Scientist: The site mixes exposed hydrophobic side chains with polar and acidic groups, so a binder has to cover the greasy surface without stranding those groups away from water. The target is a D-alanine--poly(phosphoribitol) ligase subunit 2 family protein from Bacillota, and the binder is an 86-residue minibinder.

The target sequence is: MGDSMEKLQVILNERFPEIDFNKEKTLVDSGLLDSVDVVNIIADIEEKFGIEVSMEYIDSENFNSIENIWKMLEEIKNEQ

The starting binder is: PRAARRRRISARKQRLYRAFLRAVRSGDFAELLAVVREARALAADEEEEEEEEEEEEEEEEDDAARRRRYRRIIRFLFRFFSSPPR

Here is the predicted structure of the unmutated complex.
Amino acid sequence: MGDSMEKLQVILNERFPEIDFNKEKTLVDSGLLDSVDVVNIIADIEEKFGIEVSMEYIDSENFNSIENIWKMLEEIKNEQ
Amino acid sequence: PRAARRRRISARKQRLYRAFLRAVRSGDFAELLAVVREARALAADEEEEEEEEEEEEEEEEDDAARRRRYRRIIRFLFRFFSSPPR
């Protein structure tokens, strides 16, 4: 499975099977994800996508939706 | 912009951030505690300490108390790495 939105969806659904990432757009702001959850998501992303998520990207806006997470990943890849 | 911002972030803080993520991924509590100690030292250099550290471990339930301590440590480090250095 290459780098794709589907891959990201699988990673998130595996860790958070109760969350509907297609509907939730305020994951962090609403409290569905806390700081421990965000750290675990970052670790999963680095492992599965082979990229480095630097401290500049730790922002609740980046993790409020799967679309925002994906945009963050695209930005990181484009920095090469 | 991002490259310039990264250069302004302290190398010490960047090193701790990488160690933090490694400790989370590996479940290495000793490394996590070492990161906390270093983060406190760095925070003391930047501003006065305000956190009430060293929460006593409660004896009610071993596993529940351990999970609360773990989450508190992660929350502290997350906040620390989200703050700009001074």

Colleague: Every structure and binding outcome here is a computer prediction, with nothing measured. Each variant is compared with the reference, the best design so far. At the start, binder helices 2 and 4 face the target.

Scientist: Would R5Y with F78H make the binder hold the target any differently?

Colleague: Yes, more strongly, by prediction, and this becomes the reference. In helix 4, Phe78 lies against target Ser35, Val38, Val39 and Ile58. His78 still touches Ser35 and Ile58, and adds hydrogen bonds to Ser35 and the Ile58 backbone, so a polar ring may suit this spot. Binder position 5, in helix 1, makes no lasting contact either way, but the paired replacements cannot be credited separately.

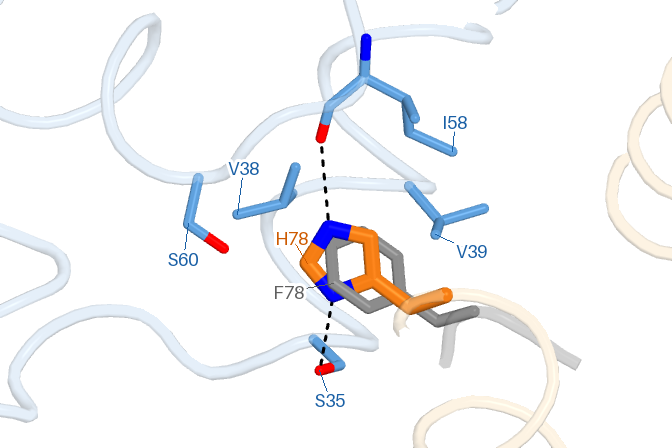
F78H beside target Ser35, Val38, Val39 and Ile58, with the old side chain gray, the new one orange and target residues blue. These views use one predicted model apiece and draw its polar contacts as dashes; the discussion ignores those that don't recur across predictions.

Scientist: Does F81Q strengthen or weaken the complex?

Colleague: It is predicted to weaken it greatly. Phe81 in helix 4 rests on target Met55 and Ile58, whereas the glutamine variant has no reliable placement on the target. A polar amide is probably a poor substitute for a ring covering hydrophobic side chains.

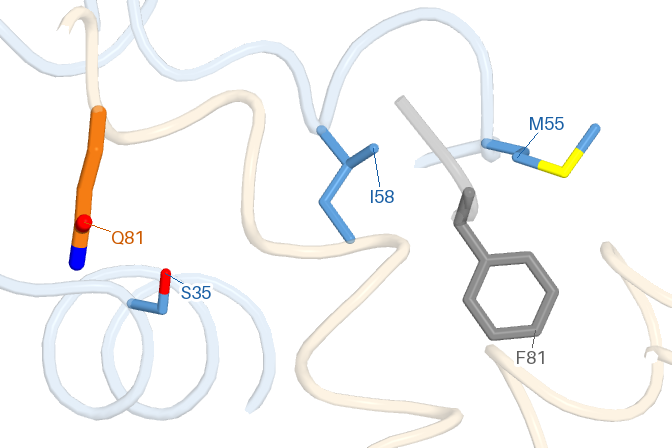
F81Q overlaid on the earlier design's pose, near target Ser35, Met55 and Ile58.

Scientist: Does E50V tend to improve or spoil binding?

Colleague: It improves predicted binding, and Val50 joins the reference. This binder loop position has no steady contact with the target before or after. Elsewhere, a salt bridge between binder Arg18 and target Glu52 disappears. The contacts do not explain the gain.

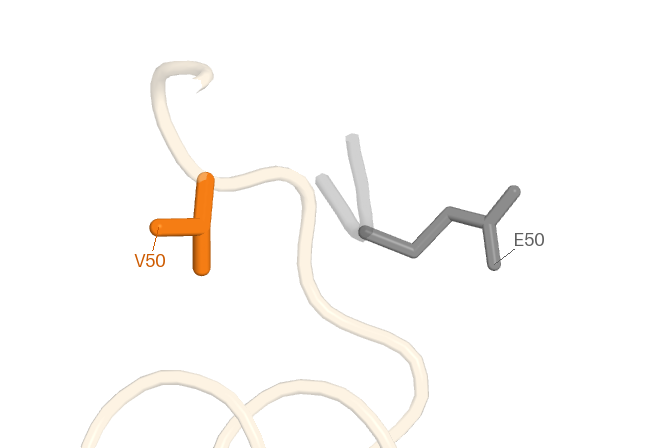
E50V with the old binder overlaid on the new pose and no target residue close enough to draw.

Scientist: Good or bad for binding: V36L in the binder?

Colleague: Bad, in the prediction, so the reference keeps valine. Neither side chain at this helix 3 position engages the target. Binder Ile9 gains contact with target Met55, while binder Phe81 loses target Ile58. The larger leucine might alter how the binder's helices fit together.

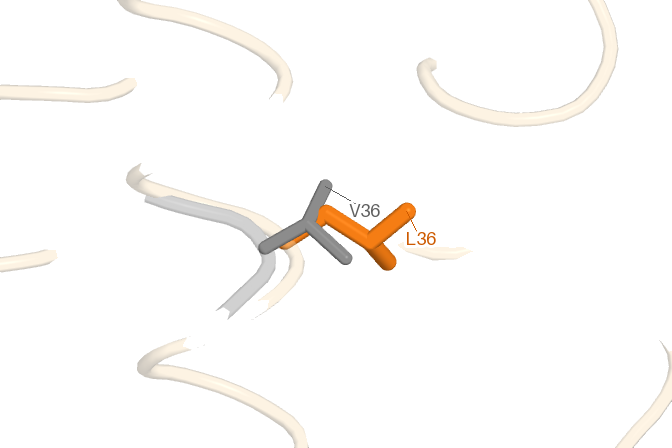
Binder V36L, with no target residue near enough to show.

Scientist: I wonder whether Q14W makes this a weaker binder.

Colleague: Yes, it is predicted to be much weaker. Gln14 in helix 2 only grazes target Met55, while tryptophan lies against Ser54 and Met55. But the pose shifts: binder His78 loses its hydrogen bond to the target Ile58 backbone, Phe81 leaves that same residue, and Ile74 leaves target Ser35. Fitting the bulky ring seems to cost helix 4 some of its grip.

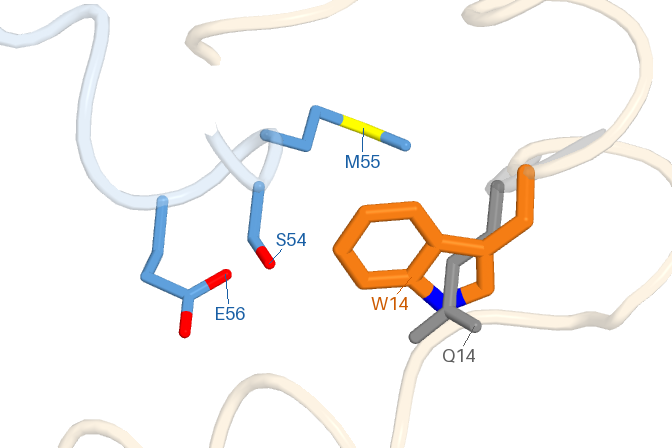
Q14W beside target Ser54, Met55 and Glu56.

Scientist: Would V24F change how well the binder holds the target?

Colleague: Yes, it is expected to bind more strongly, and Phe24 is carried forward. Val24 in helix 2 reaches only target Val39, whereas phenylalanine spans Val36, Val39 and Asn40. That broader cover apparently outweighs the contacts lost between binder Ile74 and target Val39, and between binder Phe81 and target Ile58.

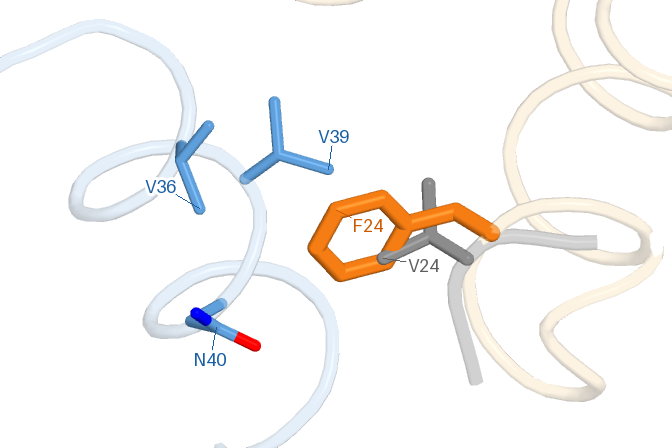
V24F beside target Val36, Val39 and Asn40.

Scientist: Do Q14I and F24V together strengthen or weaken the complex?

Colleague: They weaken the modelled complex sharply. In the reference, binder Gln14 has no stable contact and Phe24 covers target Val36, Val39 and Asn40. The variant has no dependable pose. Giving up the ring plausibly hurts, but this pair cannot show how much each replacement matters.

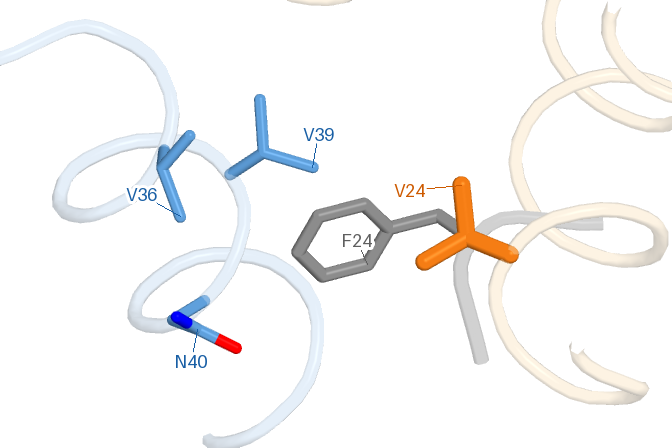
F24V overlaid on the earlier design's pose, near target Val36, Val39 and Asn40.

Scientist: Is R25H with H78S likely to improve or spoil binding?

Colleague: It spoils predicted binding severely. Arg25 in helix 2 touches target Ala43 and hydrogen-bonds to its backbone, and the shorter histidine keeps the touch without the bond. Binder Ser78 contacts target Ser35 and Val36, but lacks His78's hydrogen bond to Ser35 and its contact with Val38. Binder Arg71 also loses its salt bridge to target Asp34, and both it and Phe24 leave target Val36. Lost polar pairing may be responsible, through either replacement or both.

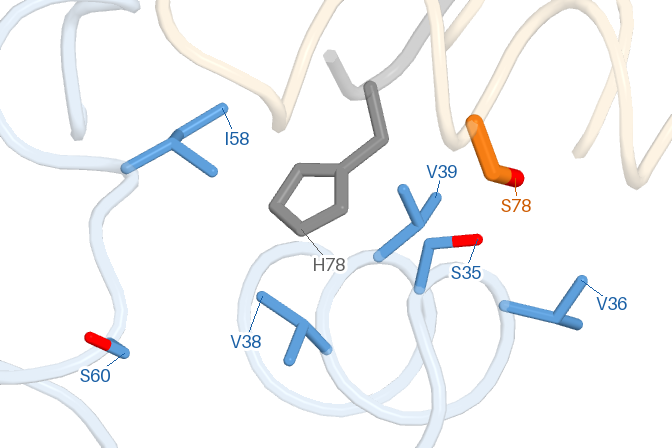
H78S among target Ser35, Val36, Val38, Val39 and Ile58.

Scientist: Good or bad for binding: H78F with F81I?

Colleague: Very bad, as computed. Binder Phe78 touches target Ser35, Val38, Val39 and Ile58, but cannot make histidine's hydrogen bond to Ser35. Ile81 still meets target Met55, though without an aromatic face. Binder Ser82 gains target Ile58, while Phe24, Arg25 and Ile74 lose packing against target Val36, Ala43 and Ser35, respectively. The added hydrophobic contact seems not to repay these losses, and neither replacement can be singled out.

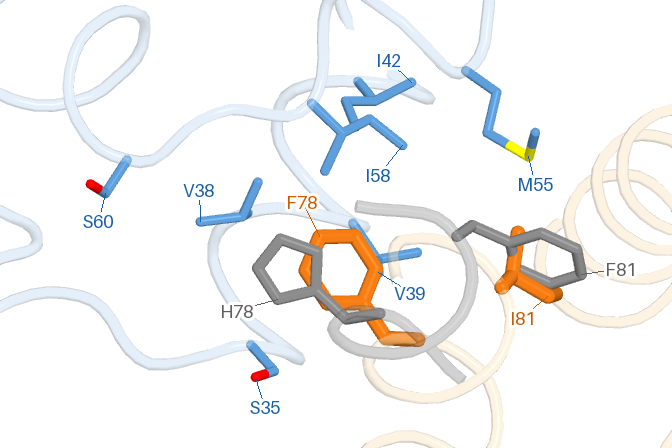
H78F and F81I beside target Ser35, Val38, Val39, Met55 and Ile58.

Scientist: Does F81K make this a weaker binder?

Colleague: Yes, far weaker by prediction. Binder Phe81 sits on target Met55, and with lysine no trustworthy pose emerges. As with glutamine, a polar tip probably suits the methionine poorly, even though the target is acidic overall.

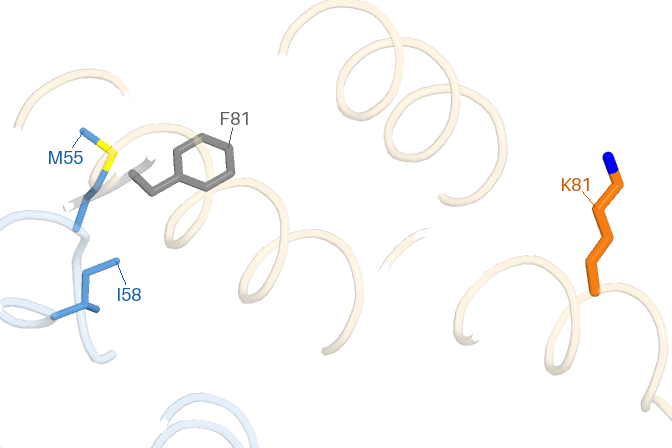
F81K overlaid on the earlier design's pose, near target Met55 and Ile58.

Scientist: Would Q14I alone leave binding any different?

Colleague: Yes, predicted binding is much weaker. Binder Gln14 has no persistent contact and isoleucine merely brushes target Met55, so the contacts offer little explanation. Both hydrophobic replacements here fare badly, suggesting a preference for a polar residue. It also means the earlier loss with Q14I and F24V cannot simply be blamed on removing the ring.

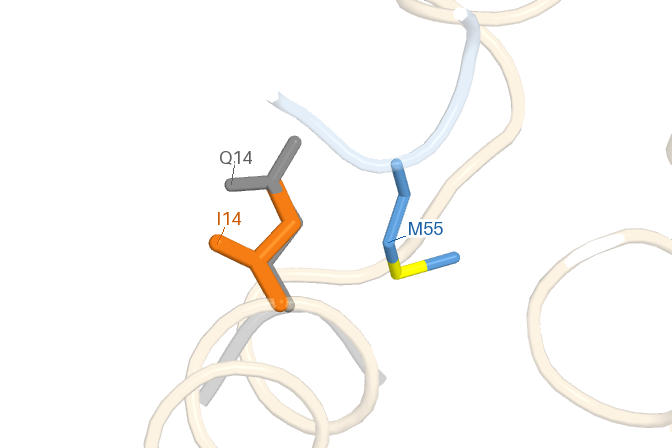
Q14I beside target Met55.

Scientist: Does R6L with R18Y strengthen or weaken the complex?

Colleague: It is expected to weaken it greatly. Arg18 in helix 2 forms a salt bridge with target Glu46 and lies against Glu52, while Arg6 in helix 1 has no regular target partner. The variant cannot be placed with confidence. Neutral tyrosine cannot supply that charge pairing, which is a plausible cause, though R6L may contribute.

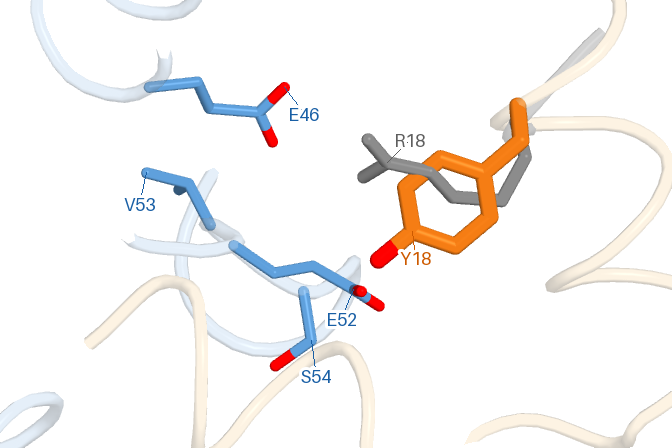
R18Y overlaid on the earlier design's pose, near target Glu46, Glu52, Val53 and Ser54.

Scientist: Does A64G tend to improve or spoil binding?

Colleague: It seems to do neither in the prediction, and the reference keeps alanine. Position 64 in binder helix 4 makes no sustained target contact with either residue. Glycine generally destabilizes helices, but no clear cost appears here.

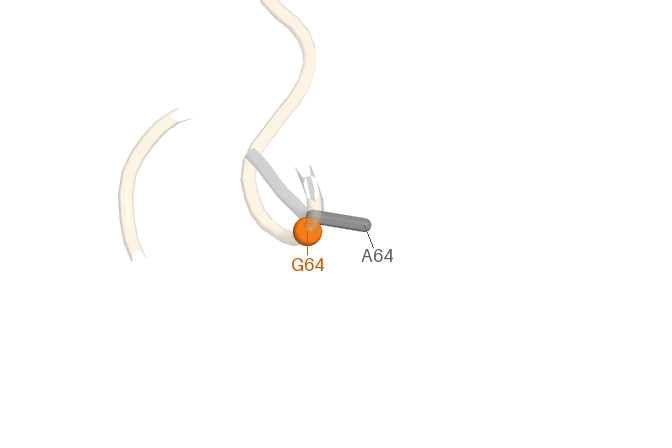
A64G, with no target residue close enough to appear.

Scientist: Good or bad for binding: Y5G with F24L?

Colleague: Very bad for predicted binding. Binder Leu24 reaches only target Val39, giving up the ring's contacts with Val36 and Asn40. Binder His78 gains target Val39, and Ile74 loses target Ser35. Leucine's narrow reach resembles valine's, which fits a preference for a broad ring. Binder position 5 still has no steady contact, but glycine could loosen helix 1, so the cause is unresolved.

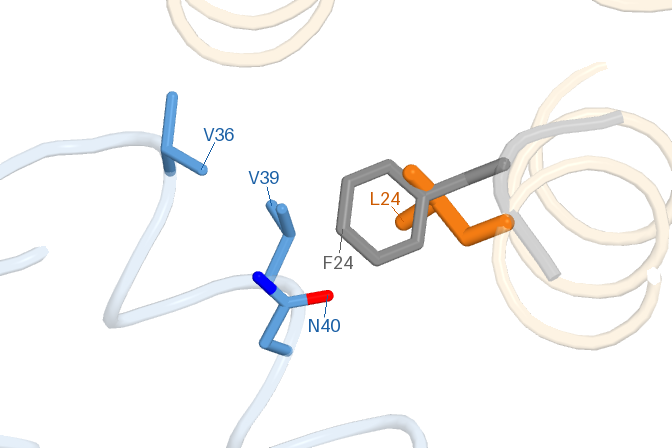
F24L beside target Val36, Val39 and Asn40.

Scientist: I wonder if Y17M leaves the binder weaker.

Colleague: Yes, much weaker, as modelled. Tyr17 in helix 2 hydrogen-bonds to the backbone of target Val53 and nestles against Ser54, Met55 and Ile58. With methionine there is no convincing bound arrangement. It is hydrophobic but has neither ring nor hydroxyl, and this spot may need both.

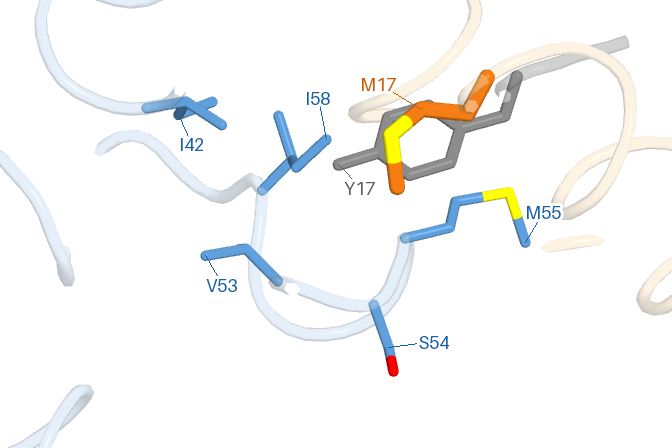
Y17M among target Ile42, Val53, Ser54, Met55 and Ile58.

Scientist: Would I74L make any difference to binding?

Colleague: Yes, computed binding is far weaker. Ile74 in helix 4 contacts target Ser35 and Val36. Leucine keeps only Val36, and binder Phe24 loses its own contact with that valine. The side chains are isomers, so the position of the branch probably matters to the fit.

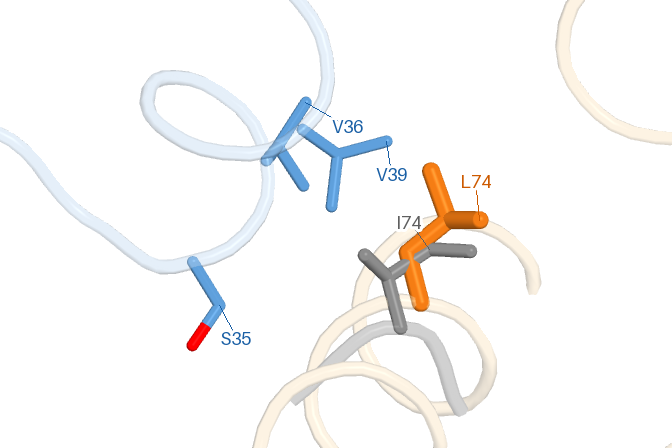
I74L beside target Ser35, Val36 and Val39.

Scientist: Does S82Y strengthen or weaken the complex?

Colleague: It weakens the predicted complex greatly. Ser82 in helix 4 just skims target Ile58. Tyrosine lies against Ile58, Asp59 and Ser60 and hydrogen-bonds to Ser60, while binder Arg75 loses target Ser35. Those contacts do not readily explain so large a loss, though shielding the target's Asp59 from water could carry a cost.

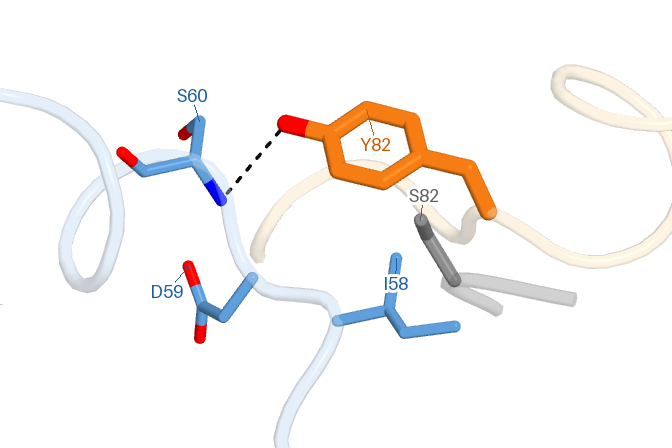
S82Y beside target Ile58, Asp59 and Ser60.

Scientist: Is F20R likely to improve or spoil binding?

Colleague: It is predicted to spoil it severely. Phe20 in helix 2 rests on target Val39, and the arginine variant finds no reliable pose. A charged group probably fares poorly against a valine, which offers nothing to replace the water it must shed.

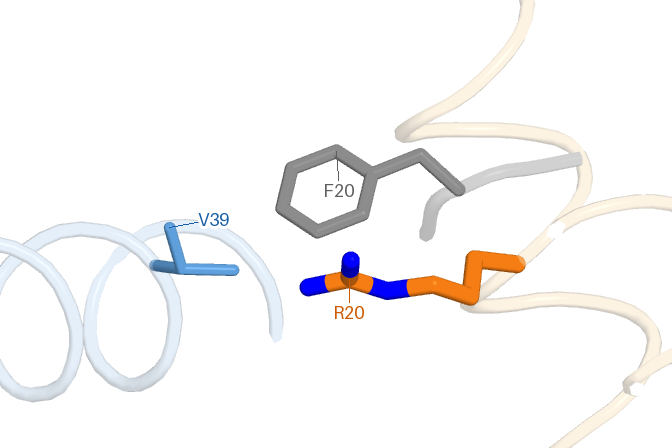
F20R overlaid on the earlier design's pose, near target Val39.

Scientist: Which design comes out best overall?

Colleague: The one carrying R5Y, V24F, E50V and F78H. Its predicted binding is far better than that of the starting design, and its interface is modelled with confidence.

Its sequence is: PRAAYRRRISARKQRLYRAFLRAFRSGDFAELLAVVREARALAADEEEEVEEEEEEEEEEEDDAARRRRYRRIIRFLHRFFSSPPR

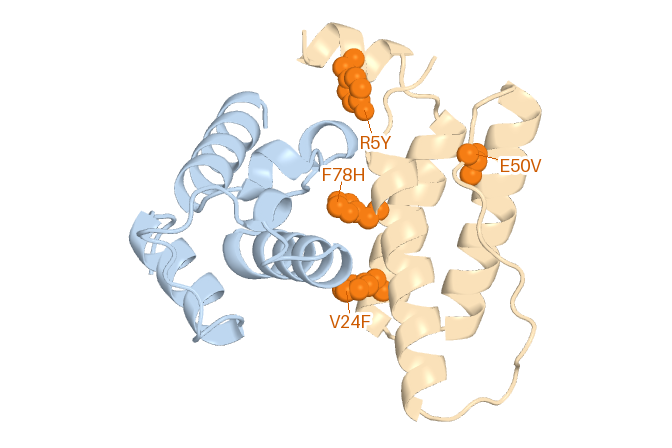
The whole final complex, with the target pale blue, the binder pale orange and side chains that differ from the start as orange spheres.

Scientist: What does this target want from a binder?

Colleague: The predictions favor aromatic cover over its hydrophobic surface. Binder Phe20 and Phe24 meet target Val39, with Phe24 extending to Val36 and Asn40, and binder Tyr17 and Phe81 meet target Met55. Aliphatic parts fill in around them: Leu21 on target Ile42, Lys13 on target Met55, and Ile74, whose shape seems important, on target Ser35 and Val36.

They also favor matching its polar groups. Binder Arg18 and Arg71 pair with target Glu46 and Asp34, Tyr17 and Arg25 hydrogen-bond to the target backbone at Val53 and Ala43, and His78 bonds to target Ser35. The support for binder positions 18, 25 and 78 comes from paired replacements, and that for 13, 21 and 71 from contacts alone.

The predictions argue against polar or charged replacements for the binder's rings at 20 and 81, losing the ring at 17 or 24, hydrophobic bulk at 14, and tyrosine at 82. Extra local contact can accompany weaker predicted binding, and positions away from the interface, such as binder 36 and 50, can still matter, so each replacement is best judged across the whole complex.